# Reshaping an antibody interface against a Rickettsia felis TPR protein

The starting design is an antibody Fv modelled against a TPR repeat family protein from Rickettsia felis.

Target: MIKYLRFLFAAFLSIIAPISKAEINSNTVSYIDYVDEANKLYKSGQYSLALEAVNKAIHLDSDNSLLYNLKGIILCRSDHANLGLEAFNKAIELNPNDLSFYSNKGMALAQLGKYDLALEVINKALELDPKNSDAQRVKRLLIQKLGN

Starting design: VH: DVQLQESGPSLVKPSQTLSLTCSVTGDSNPLGGWSWIRKFPGNRLEYMGYVDYRGKTYYNPSLKSRISITRDTSKNQYYLDLNSVTTEDTATYYCANRALSYWGQGTLVTVSA VL: DIVLTQSPATLSVTPGNSVSLSCRASQSVDDYLHWYQQKSHESPRLLIKFANKLESGIPSRFSGSGSGTDFTLSINSVETEDFGMYFCQQNKSNPLTFGGGTKLEIK

Predicted structure:
Amino acid sequence: MIKYLRFLFAAFLSIIAPISKAEINSNTVSYIDYVDEANKLYKSGQYSLALEAVNKAIHLDSDNSLLYNLKGIILCRSDHANLGLEAFNKAIELNPNDLSFYSNKGMALAQLGKYDLALEVINKALELDPKNSDAQRVKRLLIQKLGN
Amino acid sequence: DVQLQESGPSLVKPSQTLSLTCSVTGDSNPLGGWSWIRKFPGNRLEYMGYVDYRGKTYYNPSLKSRISITRDTSKNQYYLDLNSVTTEDTATYYCANRALSYWGQGTLVTVSA
Amino acid sequence: DIVLTQSPATLSVTPGNSVSLSCRASQSVDDYLHWYQQKSHESPRLLIKFANKLESGIPSRFSGSGSGTDFTLSINSVETEDFGMYFCQQNKSNPLTFGGGTKLEIK
């Protein structure tokens, strides 16, 4: 059993808490119902249904980088890290200054066994905010994995 | 499960600021944020506003000049301040998630001299 | 603001009978219309989301229908625990709004 993968997955969950300056649309809130549904389904381990819910949220607000980030989290948790990587790349395209998206992309790369690429992405996150403790912690975990 | 609990004074004098705290526990996804709602005598519910965990806010225009919603993410606490209260602000105050699928138990606040 | 008008204001029913509660929106809310139950001294409890999707843990005697502007909450074979207030609520647009409520009481 690969304890580093489980360890990096736990770090992934702790990294997603901060979200940068991207605004939620204050006049239309219907996508938030699907986000709430996706979160409940995700917490209960119903990842296929959670993915369906987040895709409905994306249909309602397709330029919202936070929704693609949530989609990536669900995909990585359901063992679809390649698709998760694509979702995080879309989140970064929509908001290149949110360091949490880079940290999550690093996790997806680590889940795929691409630890040196994951470290490269985490270093980019640290260029955006050198003092971010979550990104620093992920970096330490990746260096530890590469040393084995 | 997510649990929310309101706390604060049950009696406030007119012209003072009503200040309430919402404490959140459990495994919650913070992306939607947290809301305040009040229920007047006579069963009328009014959505007051929200704060997300990035600190962005929305306030109901009916309250815009009097309301402030803030947060302390290190404590997972969310705060309501309602300035210059009158007896018409007597209500039960609830905190909830932004989708309104998880609610606190509510706290009755009476505004009287 | 989207105004939600609930009717009737009060509905008296003998336990075992079925009822329907109406909610009408001043403009389309698509299916972003939710139903809540609130008993005395309790917080609102989500029953139905997205007009017709039963929330987990809610008895199957509750159901919802409608879309756009006209919505119905149905309770088949009302039980004594069902008496209380029922509110519709829209999540289409800020400010989020509630209906004025329907009081369900024993006949």

HC and LC mark the binder's heavy and light chains, and residues without either label belong to the target. Numbering is sequential along each chain.

CDR-H3 sits against D36 and K40, while CDR-H1 reaches N39, K43 and L70. The light chain covers D33 and Y34, with CDR-L3 forming backbone hydrogen bonds along the loop from N27 to S30.

All structures and binding effects here are computed, not measured, and may be mistaken. Each design is built from and compared with the working design, the best so far.

## HC Y102R

Does HC Y102R weaken the interaction with the target?

Result: Yes, the predicted interaction is far weaker. The CDR-H3 tyrosine rests against K40, whereas the arginine variant cannot be placed reliably. Losing that contact may be costly, perhaps compounded by repulsion from the lysine. The tyrosine stays.

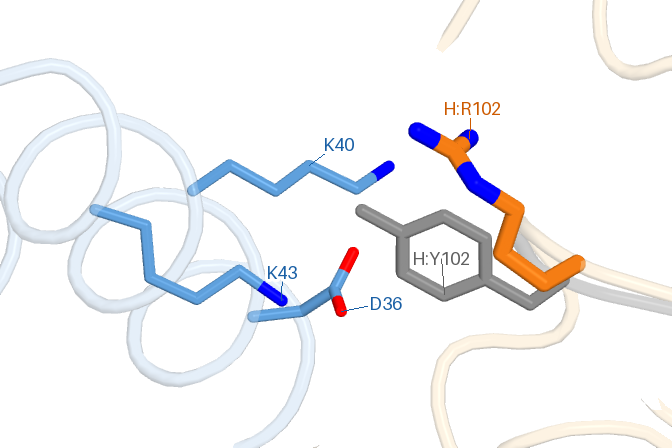
HC Y102R is overlaid on the earlier pose near D36, K40 and K43, with the old side chain gray, the new one orange and target residues blue. Each close-up shows one of several predicted models, with close polar atoms joined by dashes; only those that persist from model to model count as bonds in the text.

## LC F50W and LC S93N

Is LC F50W with LC S93N beneficial, detrimental or neutral?

Result: Beneficial, in the prediction. In CDR-L2, tryptophan keeps phenylalanine's contacts with D33 and Y34 and also reaches E37. In CDR-L3, asparagine grazes N27 and V29 as serine does, plus T28. The broader ring plausibly helps, though neither replacement is isolated. Both carry forward.

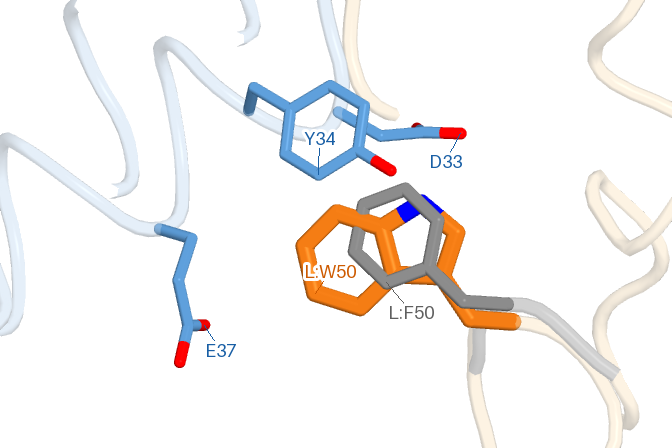
LC F50W is shown with D33, Y34 and E37.

## HC S28M and HC Y53L

Does the variant with HC S28M and HC Y53L retain less affinity than the working design?

Result: No, it is predicted to hold more. Methionine in CDR-H1 brushes N39, where serine has no lasting contact. Leucine in CDR-H2 stays against L66 but gives up tyrosine's hydrogen bond to N64. Elsewhere, HC P30 settles onto V35 and N39, and LC N91 replaces HC R98 against I32, so the benefit may be indirect. Both replacements are kept.

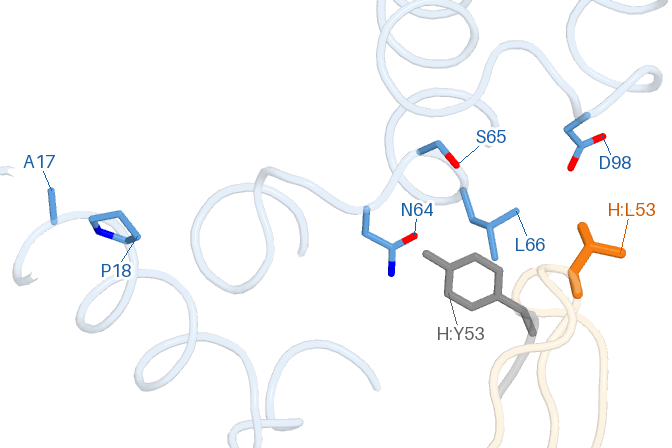
HC Y53L is shown with target residues including N64, S65 and L66.

## HC P30I and LC N93S

Could HC P30I with LC N93S cost the binder some grip?

Result: Yes, the modelled grip loosens. The CDR-H1 proline lies against V35, N39 and L70, while isoleucine only skims the latter two. Serine loses the hydrogen bond to T28 that LC N93 makes in the working design. Either loss could matter, and both replacements are dropped.

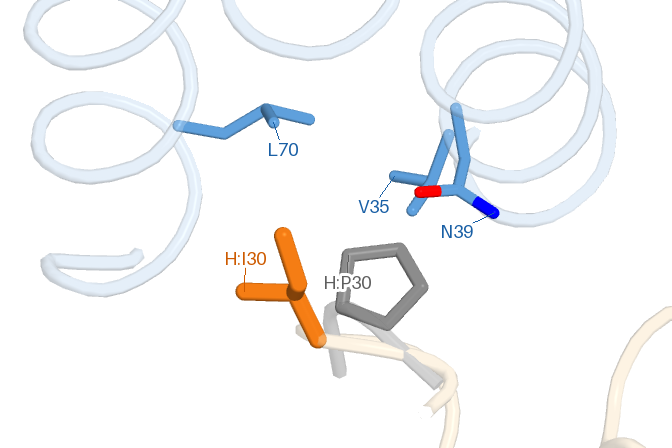
HC P30I is shown with V35, N39 and L70.

## HC L31I and LC K49M

Do HC L31I and LC K49M weaken the interaction?

Result: Yes, the predicted weakening is large. The CDR-H1 leucine nestles against Y31, I32 and V35, and the framework lysine forms salt bridges with D36 and E37. Isoleucine branches closer to the backbone and methionine has no charge, so either could disturb the fit, but no dependable pose shows how. Neither is kept.

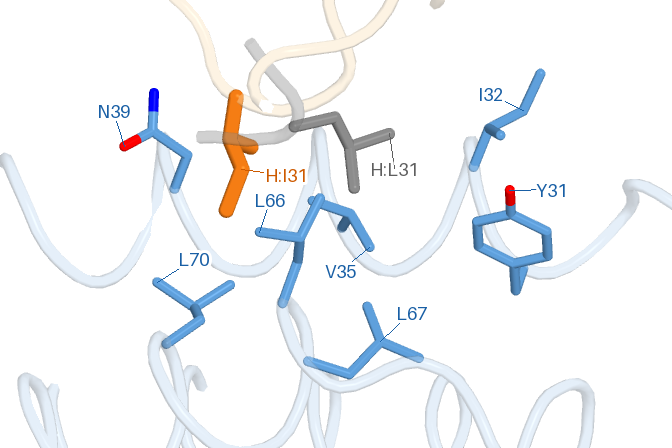
HC L31I is overlaid on the earlier pose among residues including Y31, I32, V35 and L70.

## HC Y102F and LC N91V

Which label fits HC Y102F with LC N91V: beneficial, detrimental or neutral?

Result: Detrimental, by a wide predicted margin. Phenylalanine removes the hydroxyl from the ring beside K40. In CDR-L3, valine's side chain cannot reproduce asparagine's hydrogen bond to D33. Lost polar groups may be responsible, although the variant's placement is uncertain. The working design stands.

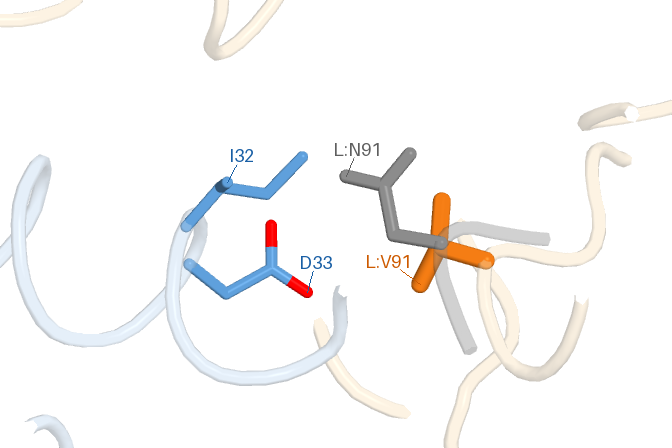
LC N91V is overlaid on the earlier pose beside I32 and D33.

## HC R54M and LC Y32F

Does the variant with HC R54M and LC Y32F retain less affinity?

Result: No, its computed affinity is about the same. Methionine in CDR-H2 leans on L66 just as arginine does. Phenylalanine in CDR-L1 preserves contact with S30 and Y34 and adds D33, while LC K49 loses its salt bridge to E37. Largely conserved packing may explain the tie. Neither replacement is adopted.

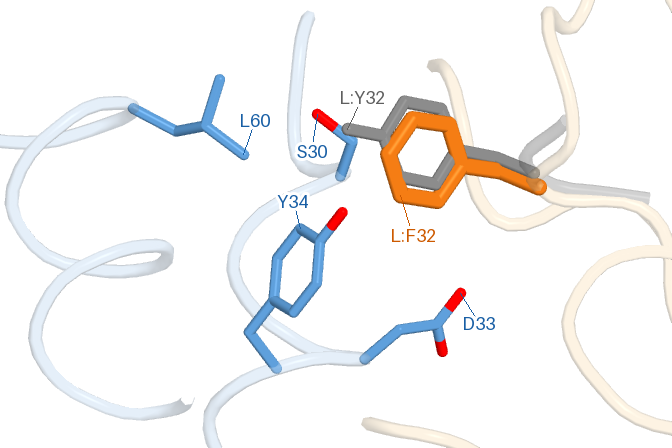
LC Y32F is shown with S30, D33, Y34 and L60.

## LC E55L and LC N93Y

Could LC E55L with LC N93Y loosen the binder's grip?

Result: Yes, the predicted grip loosens greatly. Leucine in CDR-L2 abandons glutamate's salt bridge with K40. Tyrosine lies against N27 and T28 but lacks asparagine's hydrogen bond. The binder also shifts, taking HC P30 off V35 and N39. These losses may add up, and both replacements are discarded.

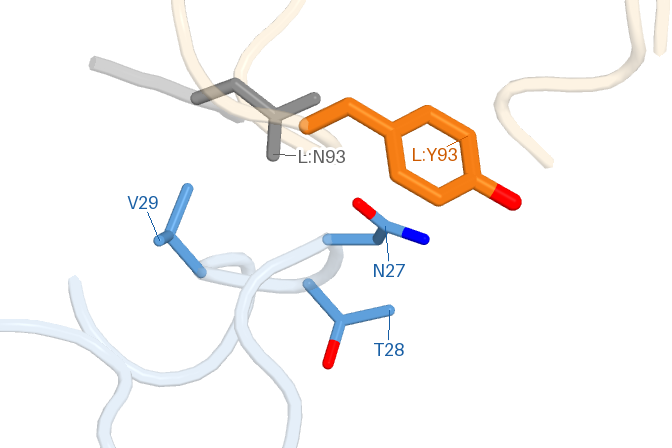
LC N93Y is shown with N27, T28 and V29.

## HC R98L and HC S101Y

Do HC R98L and HC S101Y weaken the interaction?

Result: Yes, the computed interaction weakens sharply. In the working design's CDR-H3, arginine hydrogen-bonds to Y31 and serine to D36. Leucine's side chain cannot make such a bond, and tyrosine may be too bulky for serine's place, though no trustworthy pose confirms either idea. Neither carries forward.

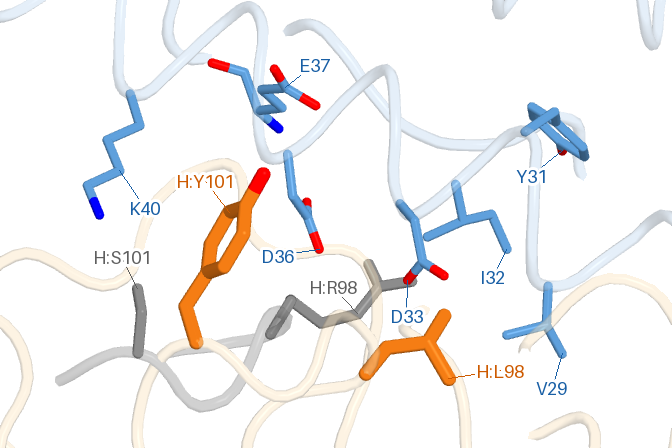
HC R98L and HC S101Y are shown with residues including Y31, I32, D36 and K40.

## LC N91R

Is LC N91R beneficial, detrimental or neutral?

Result: Beneficial, as modelled. Arginine turns the hydrogen bond with D33 into a salt bridge, although the backbone bond to S30 disappears. The binder repositions: HC R98 gains S30 and I32, LC Y32 trades S30 and Y34 for V29, and HC P30 leaves V35. This lone replacement earns the credit, probably by matching the aspartate's negative charge, and joins the working design.

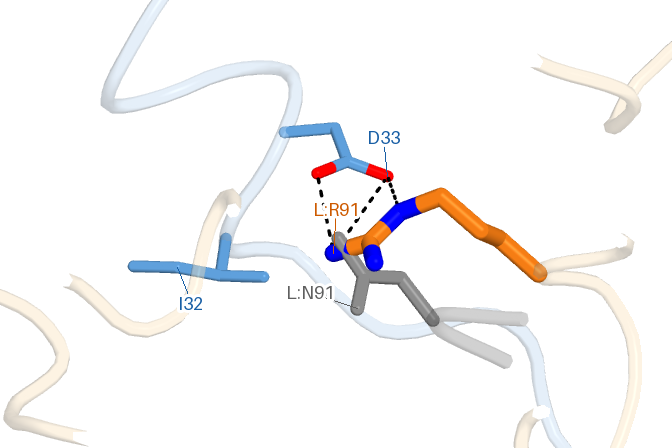
LC N91R is shown with I32 and D33.

## HC L53N and LC N93S

Does the variant with HC L53N and LC N93S hold less affinity than the working design?

Result: No, it is expected to retain about the same. HC L53 now has no stable contact, and asparagine merely brushes L66. LC N93 grazes S26 and N27, and serine only S26. Both positions seem peripheral in this pose, although LC N94 loses a backbone bond to S26. The pair is set aside.

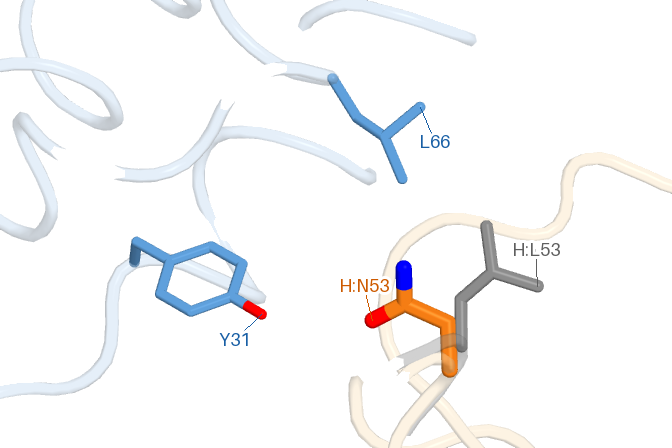
HC L53N is shown with Y31 and L66.

## LC W50F and LC K53R

Could LC W50F with LC K53R cost the binder some grip?

Result: Yes, the computed grip slackens. Phenylalanine still covers D33 and Y34 but loses tryptophan's reach to E37. Also in CDR-L2, arginine preserves lysine's salt bridge with E37 but brings positive charge close to K56. The pose moves, and either the smaller ring or repulsion could be the cause. Neither replacement stays.

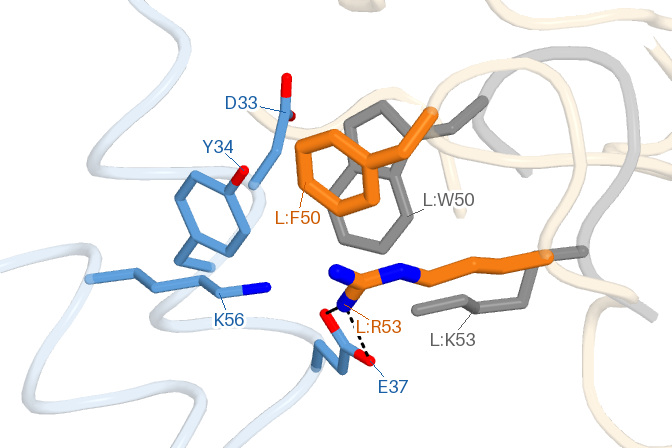
LC W50F and LC K53R are shown with D33, Y34, E37 and K56.

## HC G32N and HC L53N

Do HC G32N and HC L53N weaken the interaction?

Result: No, the predicted interaction tightens. Their own contacts explain little: HC N32 in CDR-H1 skims I32 as glycine does, and HC N53 only just reaches Y31 and L66. Elsewhere, hydrogen bonds form from HC R54 to Y31, LC K92 to V29 and LC N94 to T28, as LC N94 leaves S26. The earlier tie involving HC L53N points toward HC G32N or the combination, without settling it. Both are kept.

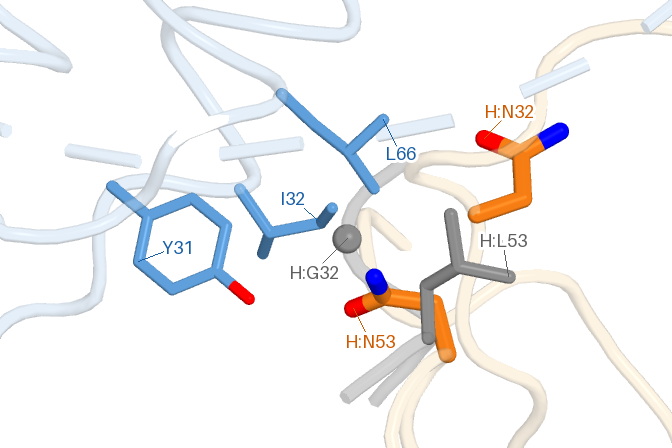
HC G32N and HC L53N are shown with Y31, I32 and L66.

## HC A99T and LC N94I

Which label suits HC A99T with LC N94I: beneficial, detrimental or neutral?

Result: Strongly detrimental, in the prediction. Threonine in CDR-H3 adds D33 to alanine's contact with D36. Isoleucine in CDR-L3 meets S26, giving up the backbone hydrogen bond to T28. The binder moves, separating HC L31 from L67 and L70 and breaking the salt bridge between HC R54 and D61. Either replacement might drive that movement, and both are dropped.

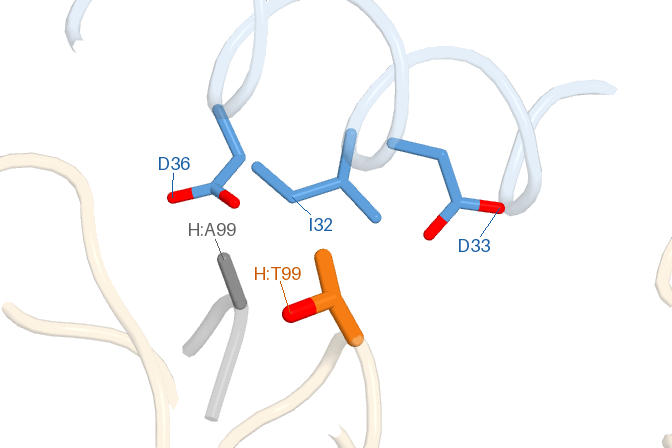
HC A99T is shown with I32, D33 and D36.

## HC Y102K and LC E55S

Does the variant with HC Y102K and LC E55S retain less affinity?

Result: Yes, it is predicted to retain less. K40 loses both the tyrosine's packing and the glutamate's salt bridge, and neither new residue engages the target steadily. HC R54 also loses its bonds to Y31 and D61. These losses apparently outweigh any relief from removing negative charge near D36 and E37. The working design is unchanged.

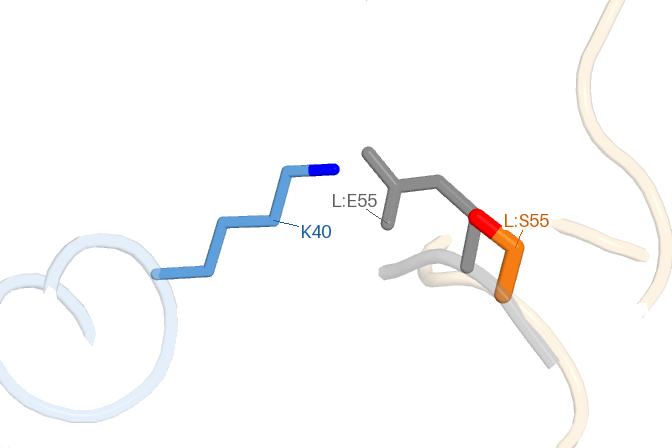
LC E55S is shown with K40.

## The final design

The best design carries HC S28M, HC G32N, HC Y53N, LC F50W, LC N91R and LC S93N. It is predicted to bind far better than the start, with a confidently modelled interface.

Final design: VH: DVQLQESGPSLVKPSQTLSLTCSVTGDMNPLNGWSWIRKFPGNRLEYMGYVDNRGKTYYNPSLKSRISITRDTSKNQYYLDLNSVTTEDTATYYCANRALSYWGQGTLVTVSA VL: DIVLTQSPATLSVTPGNSVSLSCRASQSVDDYLHWYQQKSHESPRLLIKWANKLESGIPSRFSGSGSGTDFTLSINSVETEDFGMYFCQQRKNNPLTFGGGTKLEIK

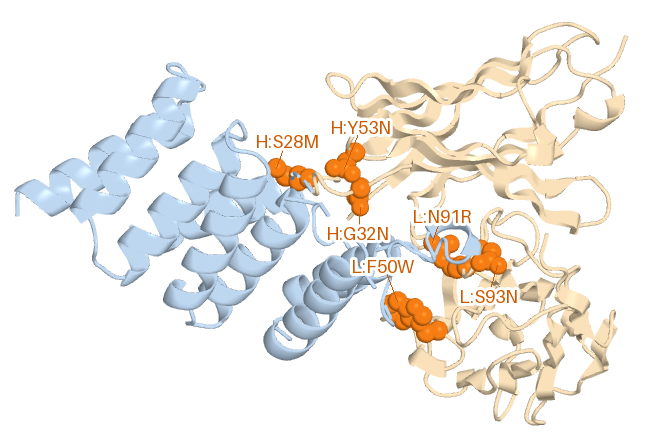
The final complex shows the target in pale blue, the binder in pale orange and side chains that differ from the start as orange spheres.

## What this target wants

The predictions favor positive charges and hydrogen-bond donors facing the acidic helix. LC R91 pairs with D33, the only gain traced to a single replacement. LC K49 and LC K53 pair with E37, while HC N97 and HC S101 hydrogen-bond to D36 beside the small HC A99. K40 calls for different partners: the acidic LC E55 and the ring of HC Y102.

Around these, the models favor a broad aromatic, LC W50, across D33, Y34 and E37, and a leucine, HC L31, on the hydrophobic patch of V35, L66, L67 and L70. HC R54 holds Y31 and D61, HC R98 holds S30 and I32, and LC K92 and LC N94 secure the target loop through backbone hydrogen bonds.

The predictions argue against replacing HC Y102 with a positive residue. More tentatively, because the evidence comes from paired replacements, they disfavor swapping the polar partners of T28, D33, D36, E37 and K40 for hydrophobic side chains, enlarging the small CDR-H3 residues, or putting isoleucine in place of HC P30 or HC L31.